The starting design is a 94-residue minibinder that rests its second and fourth helices against an archaeal LEA type 2 family protein.

Target sequence: MITGFSILNVEGKIDSSDALARQRFPRLNINIDKVSTAGAKLDVEYTFEADYHDGETKDSKRIGHIKLNGVVEVTESKDETTKVLEKWNKDHVLPINLAEEIINGLNFRCSATGTLVAYSLGLIPPLVISTTKIQEGPQNK

Starting binder sequence: SESIEEIVRKLKSMSIVDAVEYFIQVFAEFQKESSVEEALKRMLEILKEFKEKYGDSKIEMIRILAYWLAQFLKAQGVEELEEEVERLIEELNQ

Computed backbone of the complex, before any changes:
Amino acid sequence: MITGFSILNVEGKIDSSDALARQRFPRLNINIDKVSTAGAKLDVEYTFEADYHDGETKDSKRIGHIKLNGVVEVTESKDETTKVLEKWNKDHVLPINLAEEIINGLNFRCSATGTLVAYSLGLIPPLVISTTKIQEGPQNK
Amino acid sequence: SESIEEIVRKLKSMSIVDAVEYFIQVFAEFQKESSVEEALKRMLEILKEFKEKYGDSKIEMIRILAYWLAQFLKAQGVEELEEEVERLIEELNQ
């Protein structure tokens, strides 16, 4: 169960101010950098990034970037924390249910801080936009 | 599934970053129940109610939430709603 979120580093910058008017919705990425334990707690270190370009191709110009680093605290039984850490150390993955819970929580928490950074820089708020074209999971019941 | 009035009262009590997170959570719930466009329409209704009740005391929070909403309305190509948010922003600057 997630028992804490923290943001420890906030970065935002504009690479090209003259291209801001052409910015597209950012490419979002969340990475799990490291998993460690302290008793019945797991510390999951993460990086959230939003990359802004003036188009959708590899030739598109980089406009700006938002990067957040932090830690998600997870409290589990001692047996479960051991299993999670062993899986991480061997395969560099988290159990699917835990990973989904962490990613969902990070999307909301990092998008809120990211919106403040984006507002300050004139960037589009970094949020996953569900389009009407591709929305299968939640609509299947 | 809280009413617009209850959502607005909760926003009033929050810090700016908490209000932005809550606003995004409410959007996500509406989107699950309907579509992106319908969810954005409902978010605009919330913002209008919030501005009407707390426009003088919460002006900076309203500006940030309006910024968020305007950017997503522009991305969705919903010109009618985008124009409504732009008018709301202009009224905040008066």
């Amino acid at each position: 169960m997630i028992t804490g979120f923290s943001i420890l580093n906030v970065e935002g910058k504009i690479d090209s101010s003259d291209a801001l008017a052409r910015q597209r919705f950012p490419r979002l990425n969340i990475n799990i950098d490291k998993v460690s334990t302290a008793g019945a707690k797991l510390d999951v270190e993460y990086t959230f990034e939003a990359d802004y370009h003036d188009g959708e191709t590899k030739d598109s110009k980089r406009i700006g970037h938002i990067k957040l680093n932090g830690v998600v605290e997870v409290t589990e039984s001692k047996d479960e924390t051991t299993k999670v850490l062993e899986k991480w150390n061997k395969d560099h993955v988290l159990p699917i249910n835990l990973a989904e819970e962490i990613i969902n929580g990070l999307n909301f928490r990092c998008s809120a801080t990211g919106t403040l950074v984006a507002y300050s820089l004139g960037l589009i708020p970094p949020l996953v936009i569900s389009t009407t074209k591709i929305q299968e999971g939640p609509q299947n019941k | 599934s809280e009413s617009i009035e209850e959502i607005v009262r909760k926003l009033k009590s929050m810090s700016i970053v908490d209000a932005v997170e809550y606003f995004i959570q409410v959007f996500a719930e509406f989107q699950k129940e309907s579509s992106v466009e319908e969810a954005l329409k409902r978010m605009l209704e919330i913002l209008k109610e919030f501005k009407e009740k707390y426009g003088d005391s919460k002006i900076e929070m309203i500006r940030i939430l309006a910024y968020w909403l305007a950017q997503f309305l522009k991305a969705q190509g919903v010109e009618e709603l985008e124009e409504e948010v732009e008018r709301l922003i202009e009224e905040l600057n008066q």

On binder helix 2, Val17, Val20, Ile24, Gln25 and Ala28 lie along a mostly nonpolar helical surface of the target that includes Phe108, Ala112, Thr115 and Leu116, while binder Glu21 forms a salt bridge with target Arg109. On helix 4, Ile64 and Tyr67 meet target Tyr119, and Tyr67, Trp68, Gln71 and Phe72 cover the target loop around Pro125 and Leu127.

All structures and binding outcomes here are computed, with no affinity measurements behind them. Each step alters the working design, meaning the best binder so far, and is compared with it.

What happens when E21M, Y67W and Q71L are made together?

Prediction: Binding is much weaker, and the binder has no reliable placement. Methionine cannot make the salt bridge to target Arg109, tryptophan replaces a tyrosine that hydrogen-bonds to the backbone of target Leu123, and leucine removes a polar group beside target Ile124 and Pro125. Any of these could contribute.

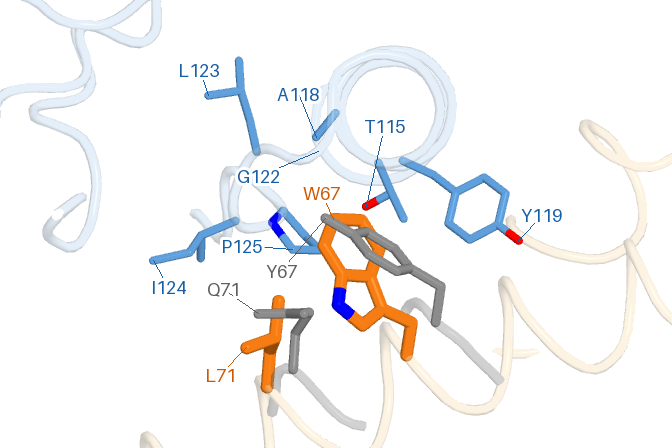
Y67W and Q71L near target Tyr119, Leu123, Ile124 and Pro125, with old side chains gray, new ones orange and target residues blue. Throughout, dashed lines are the polar contacts of just the one model drawn; the description keeps to bonds found in a majority of the models.

How does the binder fare with Q25N, F27L and R63T?

Prediction: The trio is expected to reduce affinity sharply. Beforehand, Gln25 lies against target Phe108, while Phe27 and Arg63 only graze target Leu127 and Tyr119. All three side chains shrink, but the variant's bound position is too uncertain to show which loss matters.

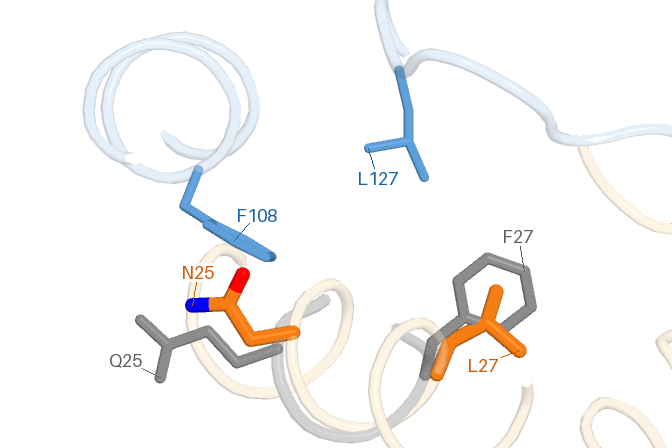
Q25N and F27L, overlaid on the earlier pose, with target Phe108 and Leu127.

What about combining I16V, E21M and F27I?

Prediction: Binding is greatly reduced. Val16 settles against target Leu116, and Met21 still reaches target Phe108, Arg109 and Ala112, but the salt bridge is gone. Position 27 loses its faint touch on target Leu127, and binder Val17, Ile24 and Ala28 each lose a contact, suggesting a looser fit along helix 2.

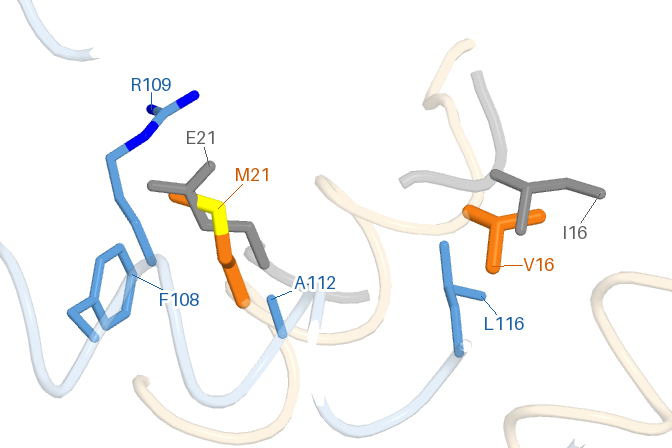
E21M and I16V with target Phe108, Arg109, Ala112 and Leu116.

What do Q71V, F72A and A75F do on helix 4?

Prediction: Binding is about the same, so the starting design stays. Ala72 gives up most of the old ring's contacts, while Phe75 reaches target Phe25, Leu127 and Ile129. Val71 keeps target Pro125 and trades Ile124 for Leu127. Gains and losses along this nonpolar patch may cancel.

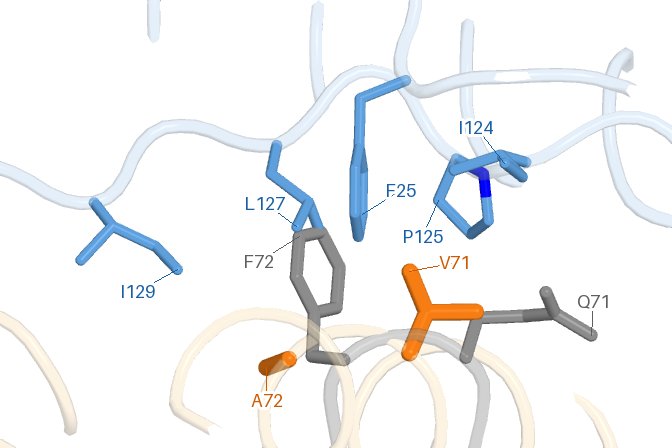
Q71V and F72A with target Phe25, Ile124, Pro125, Leu127 and Ile129.

What follows from W68Y alone?

Prediction: Binding is far weaker. Tyrosine still meets target Pro125 and Leu127 but no longer reaches Thr115. Binder Val17 and Glu21 also lose target Ala112, although Ile16 gains target Leu116. The larger tryptophan ring probably spans the space between the target's helix and loop better.

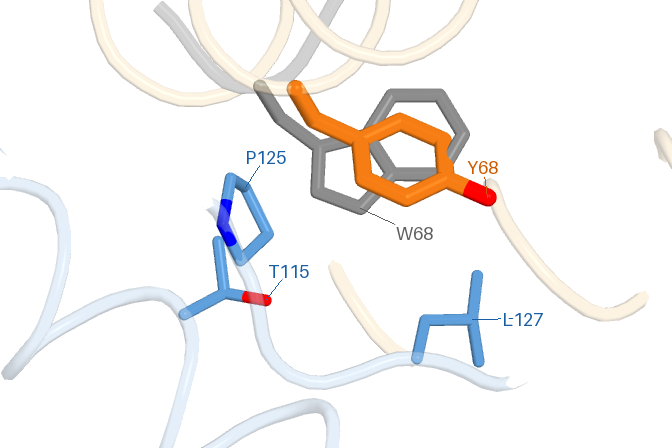
W68Y with target Thr115, Pro125 and Leu127.

How does V36H, on helix 3, affect the design?

Prediction: A large reduction in affinity is expected. Val36 has no lasting contact with the target, whereas histidine reaches target Ile134. Meanwhile, binder Glu21 loses target Ala112 and binder Phe72 loses target Phe25. The bulkier, more polar residue may shift how the helices sit, outweighing the added contact.

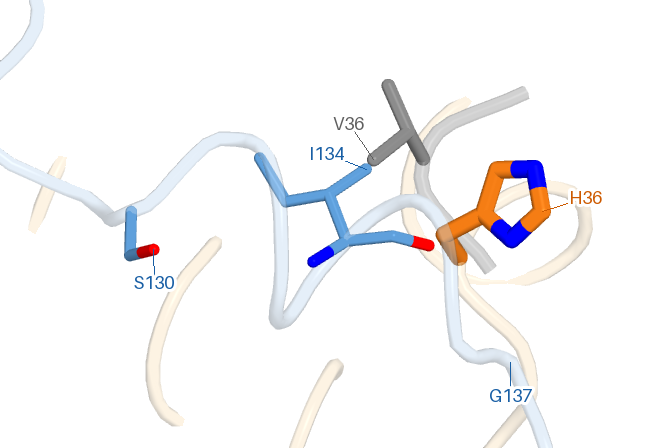
V36H with target Ser130, Ile134 and Gly137.

What is the effect of F72N?

Prediction: Binding is stronger, and this variant becomes the working design. Phenylalanine touches target Phe25, Pro125 and Leu127, while asparagine keeps only Leu127. A smaller, polar side chain may sit more comfortably beside the loop, but the contacts themselves do not explain the gain.

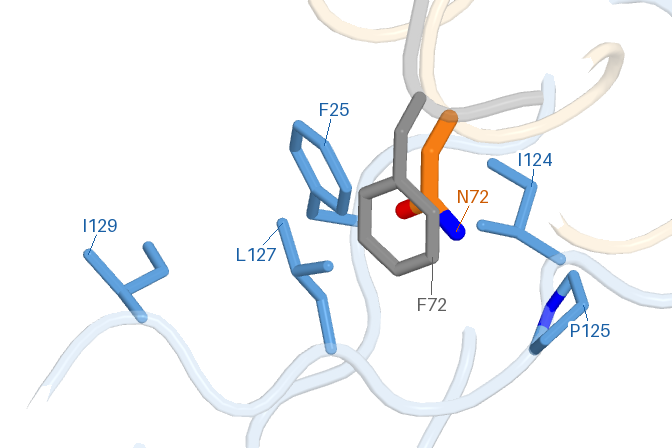
F72N with target Phe25, Pro125 and Leu127.

With Asn72 in place, what does A75R do?

Prediction: Binding is essentially unchanged, and alanine stays. The long arginine reaches target Phe25, where alanine has no consistent contact at this stage, but binder Tyr67 loses touch with target Gly122. The extra reach brings no evident net benefit.

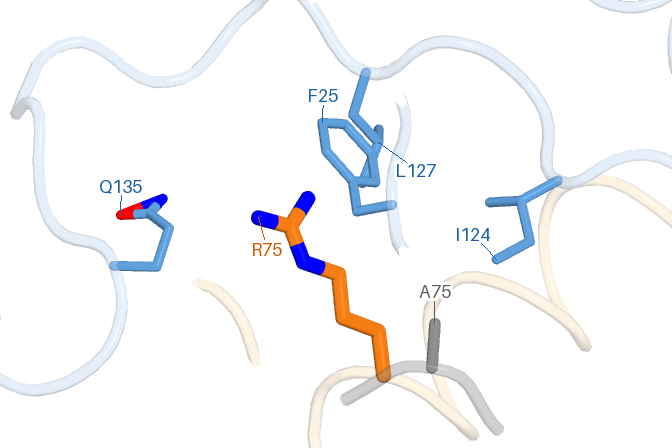
A75R with target Phe25, Ile124, Leu127 and Gln135.

Does Q31L make a difference?

Prediction: Affinity is expected to stay level, and the change is not kept. Both glutamine and leucine lie against target Ile129, so this contact seems indifferent to whether the side chain ends in an amide or a hydrocarbon.

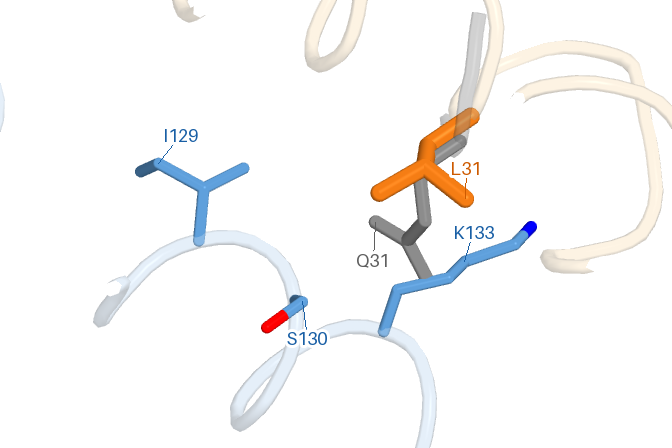
Q31L with target Ile129, Ser130 and Lys133.

What comes of Q25R, E60L and Q71H in one step?

Prediction: Binding is improved, and all three changes join the working design. Arg25 keeps target Phe108, Leu60 still only brushes target Tyr119, and His71 keeps target Ile124 and Pro125, while binder Glu21 loses target Ala112. Arginine can lie flat on an aromatic ring and histidine can stack on proline, which may help, but no single change can be credited.

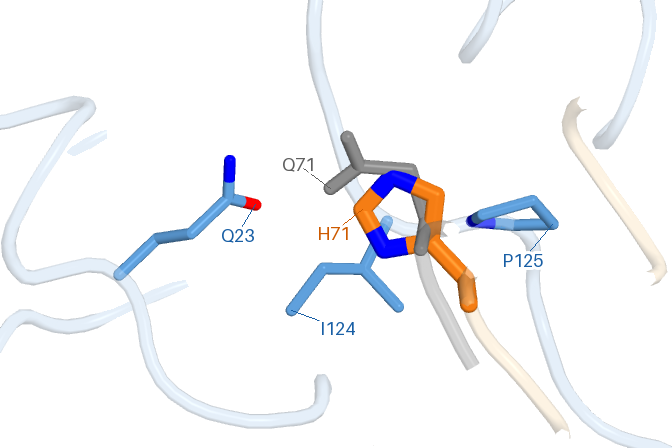
Q71H with target Gln23, Ile124 and Pro125.

How does the working design respond to E21Q?

Prediction: Binding is much weaker, with no dependable bound arrangement. Glu21 lies against target Phe108 and pairs with target Arg109. Glutamine is nearly the same size but uncharged, so the salt bridge is the likely loss. This also fits the poor results of both combinations containing Met21.

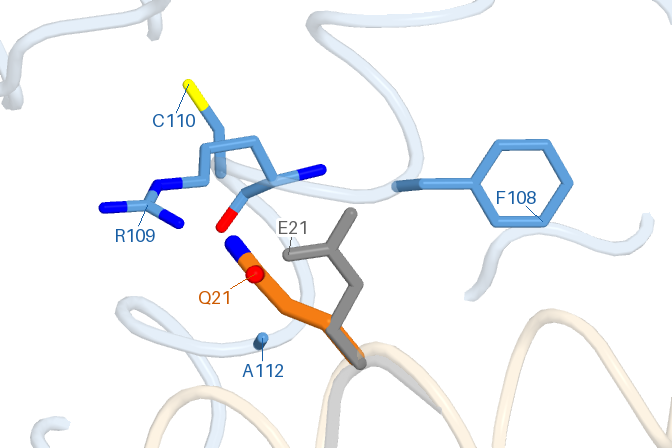
E21Q, overlaid on the earlier pose, with target Phe108, Arg109 and Ala112.

What happens when Y67F removes a hydroxyl group?

Prediction: Binding holds roughly steady, and tyrosine is retained. Phenylalanine loses both the hydrogen bond and the packing with target Leu123, but keeps target Tyr119 and Pro125 and adds Thr115 and Ala118. Binder Asn72 also gains target Ile129. The hydrogen bond appears dispensable, perhaps because the new packing compensates.

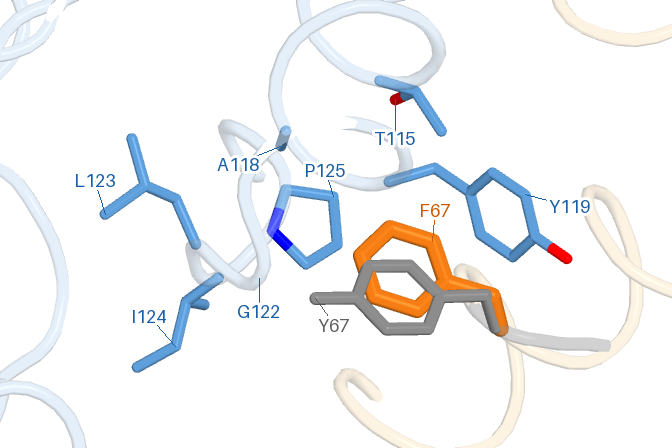
Y67F with target Thr115, Ala118, Tyr119, Leu123 and Pro125.

And Y67W at the same position?

Prediction: This change is expected to reduce affinity. Tryptophan keeps target Tyr119, Leu123 and Pro125 and adds Ala118, but lacks the backbone hydrogen bond. Since phenylalanine lacks it too without penalty, the size or shape of the double ring is the likelier problem.

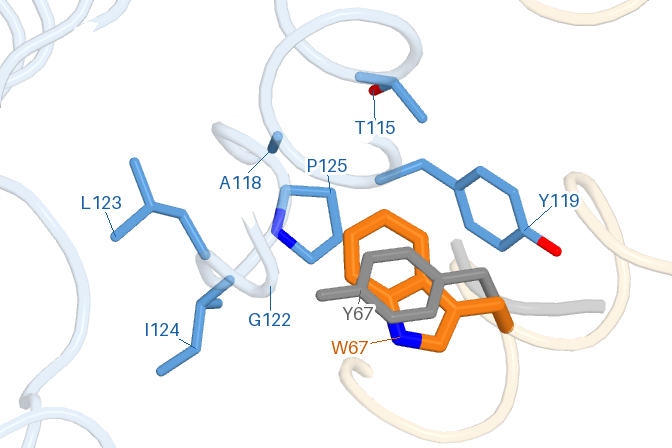
Y67W with target Ala118, Tyr119, Leu123 and Pro125.

What does V20R do on helix 2?

Prediction: Binding is sharply reduced, and the model cannot place the binder with confidence. Val20 nestles among target Ala112, Thr115 and Leu116. That close, largely nonpolar site probably offers neither room for arginine nor a partner for its charge.

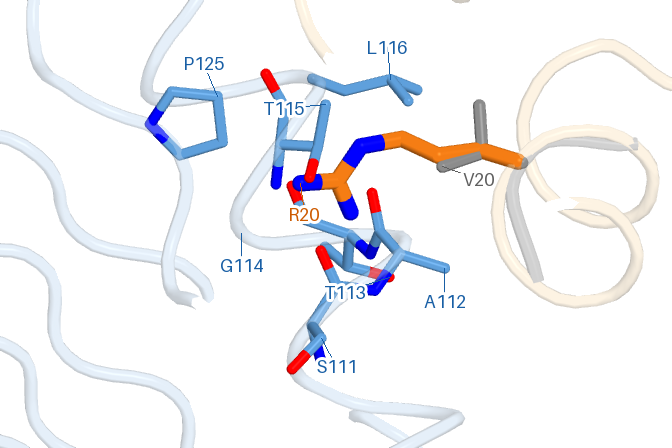
V20R, overlaid on the earlier pose, with target Ala112, Thr115 and Leu116.

How does K74A compare with the working design?

Prediction: Binding is about unchanged, and lysine stays. Neither side chain makes a sustained contact with the target, which is consistent with a position that contributes little to the interface.

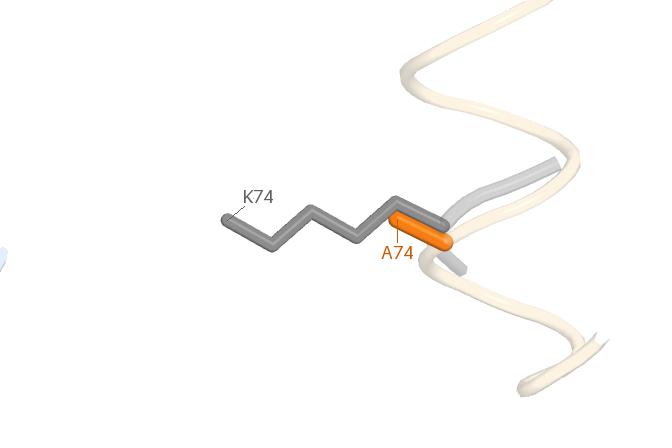
K74A, with no target residue near enough to be drawn.

What results from L60Y, Y67Q and H71L together?

Prediction: Binding is far weaker, and the changes are discarded. Tyr60 loses the slight contact with target Tyr119. Gln67 keeps target Tyr119 but loses Leu123, Pro125 and the hydrogen bond. Leu71 loses target Ile124, and binder Val17 loses target Ala112. Removing two rings plausibly loosens the hold on the target loop, though the three changes are not separated.

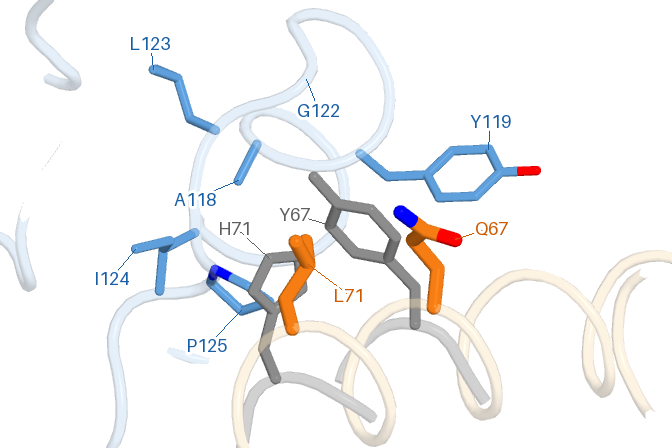
Y67Q and H71L with target Tyr119, Leu123, Ile124 and Pro125.

The best design overall carries Q25R, E60L, Q71H and F72N. Its predicted binding is much stronger than that of the starting design, and its interface is modelled with confidence.

Final binder sequence: SESIEEIVRKLKSMSIVDAVEYFIRVFAEFQKESSVEEALKRMLEILKEFKEKYGDSKILMIRILAYWLAHNLKAQGVEELEEEVERLIEELNQ

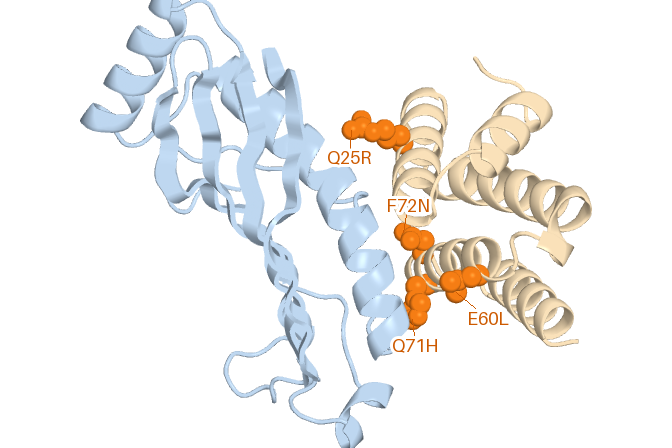
The final complex, with the target pale blue, the binder pale orange and the side chains that differ from the start as orange spheres.

What does this target want from a binder?

Along the target's helix, the predictions favor a negative charge at binder position 21, facing target Arg109, and a compact nonpolar residue such as valine at position 20. Binder Val17, Ile24 and Ile64 supply the surrounding nonpolar packing, though they are never varied. Between the target's helix and loop, the predictions favor tryptophan at binder position 68 and a single aromatic ring, tyrosine or phenylalanine, at 67. They also prefer asparagine to phenylalanine at 72, and favor Arg25, Leu60 and His71 as a set.

Binder positions 31, 74 and 75 tolerate the changes tried, without a predicted gain. The changes to avoid, on these predictions, are neutralizing Glu21, putting arginine at 20 or histidine at 36, shrinking Trp68 to tyrosine and enlarging Tyr67 to tryptophan.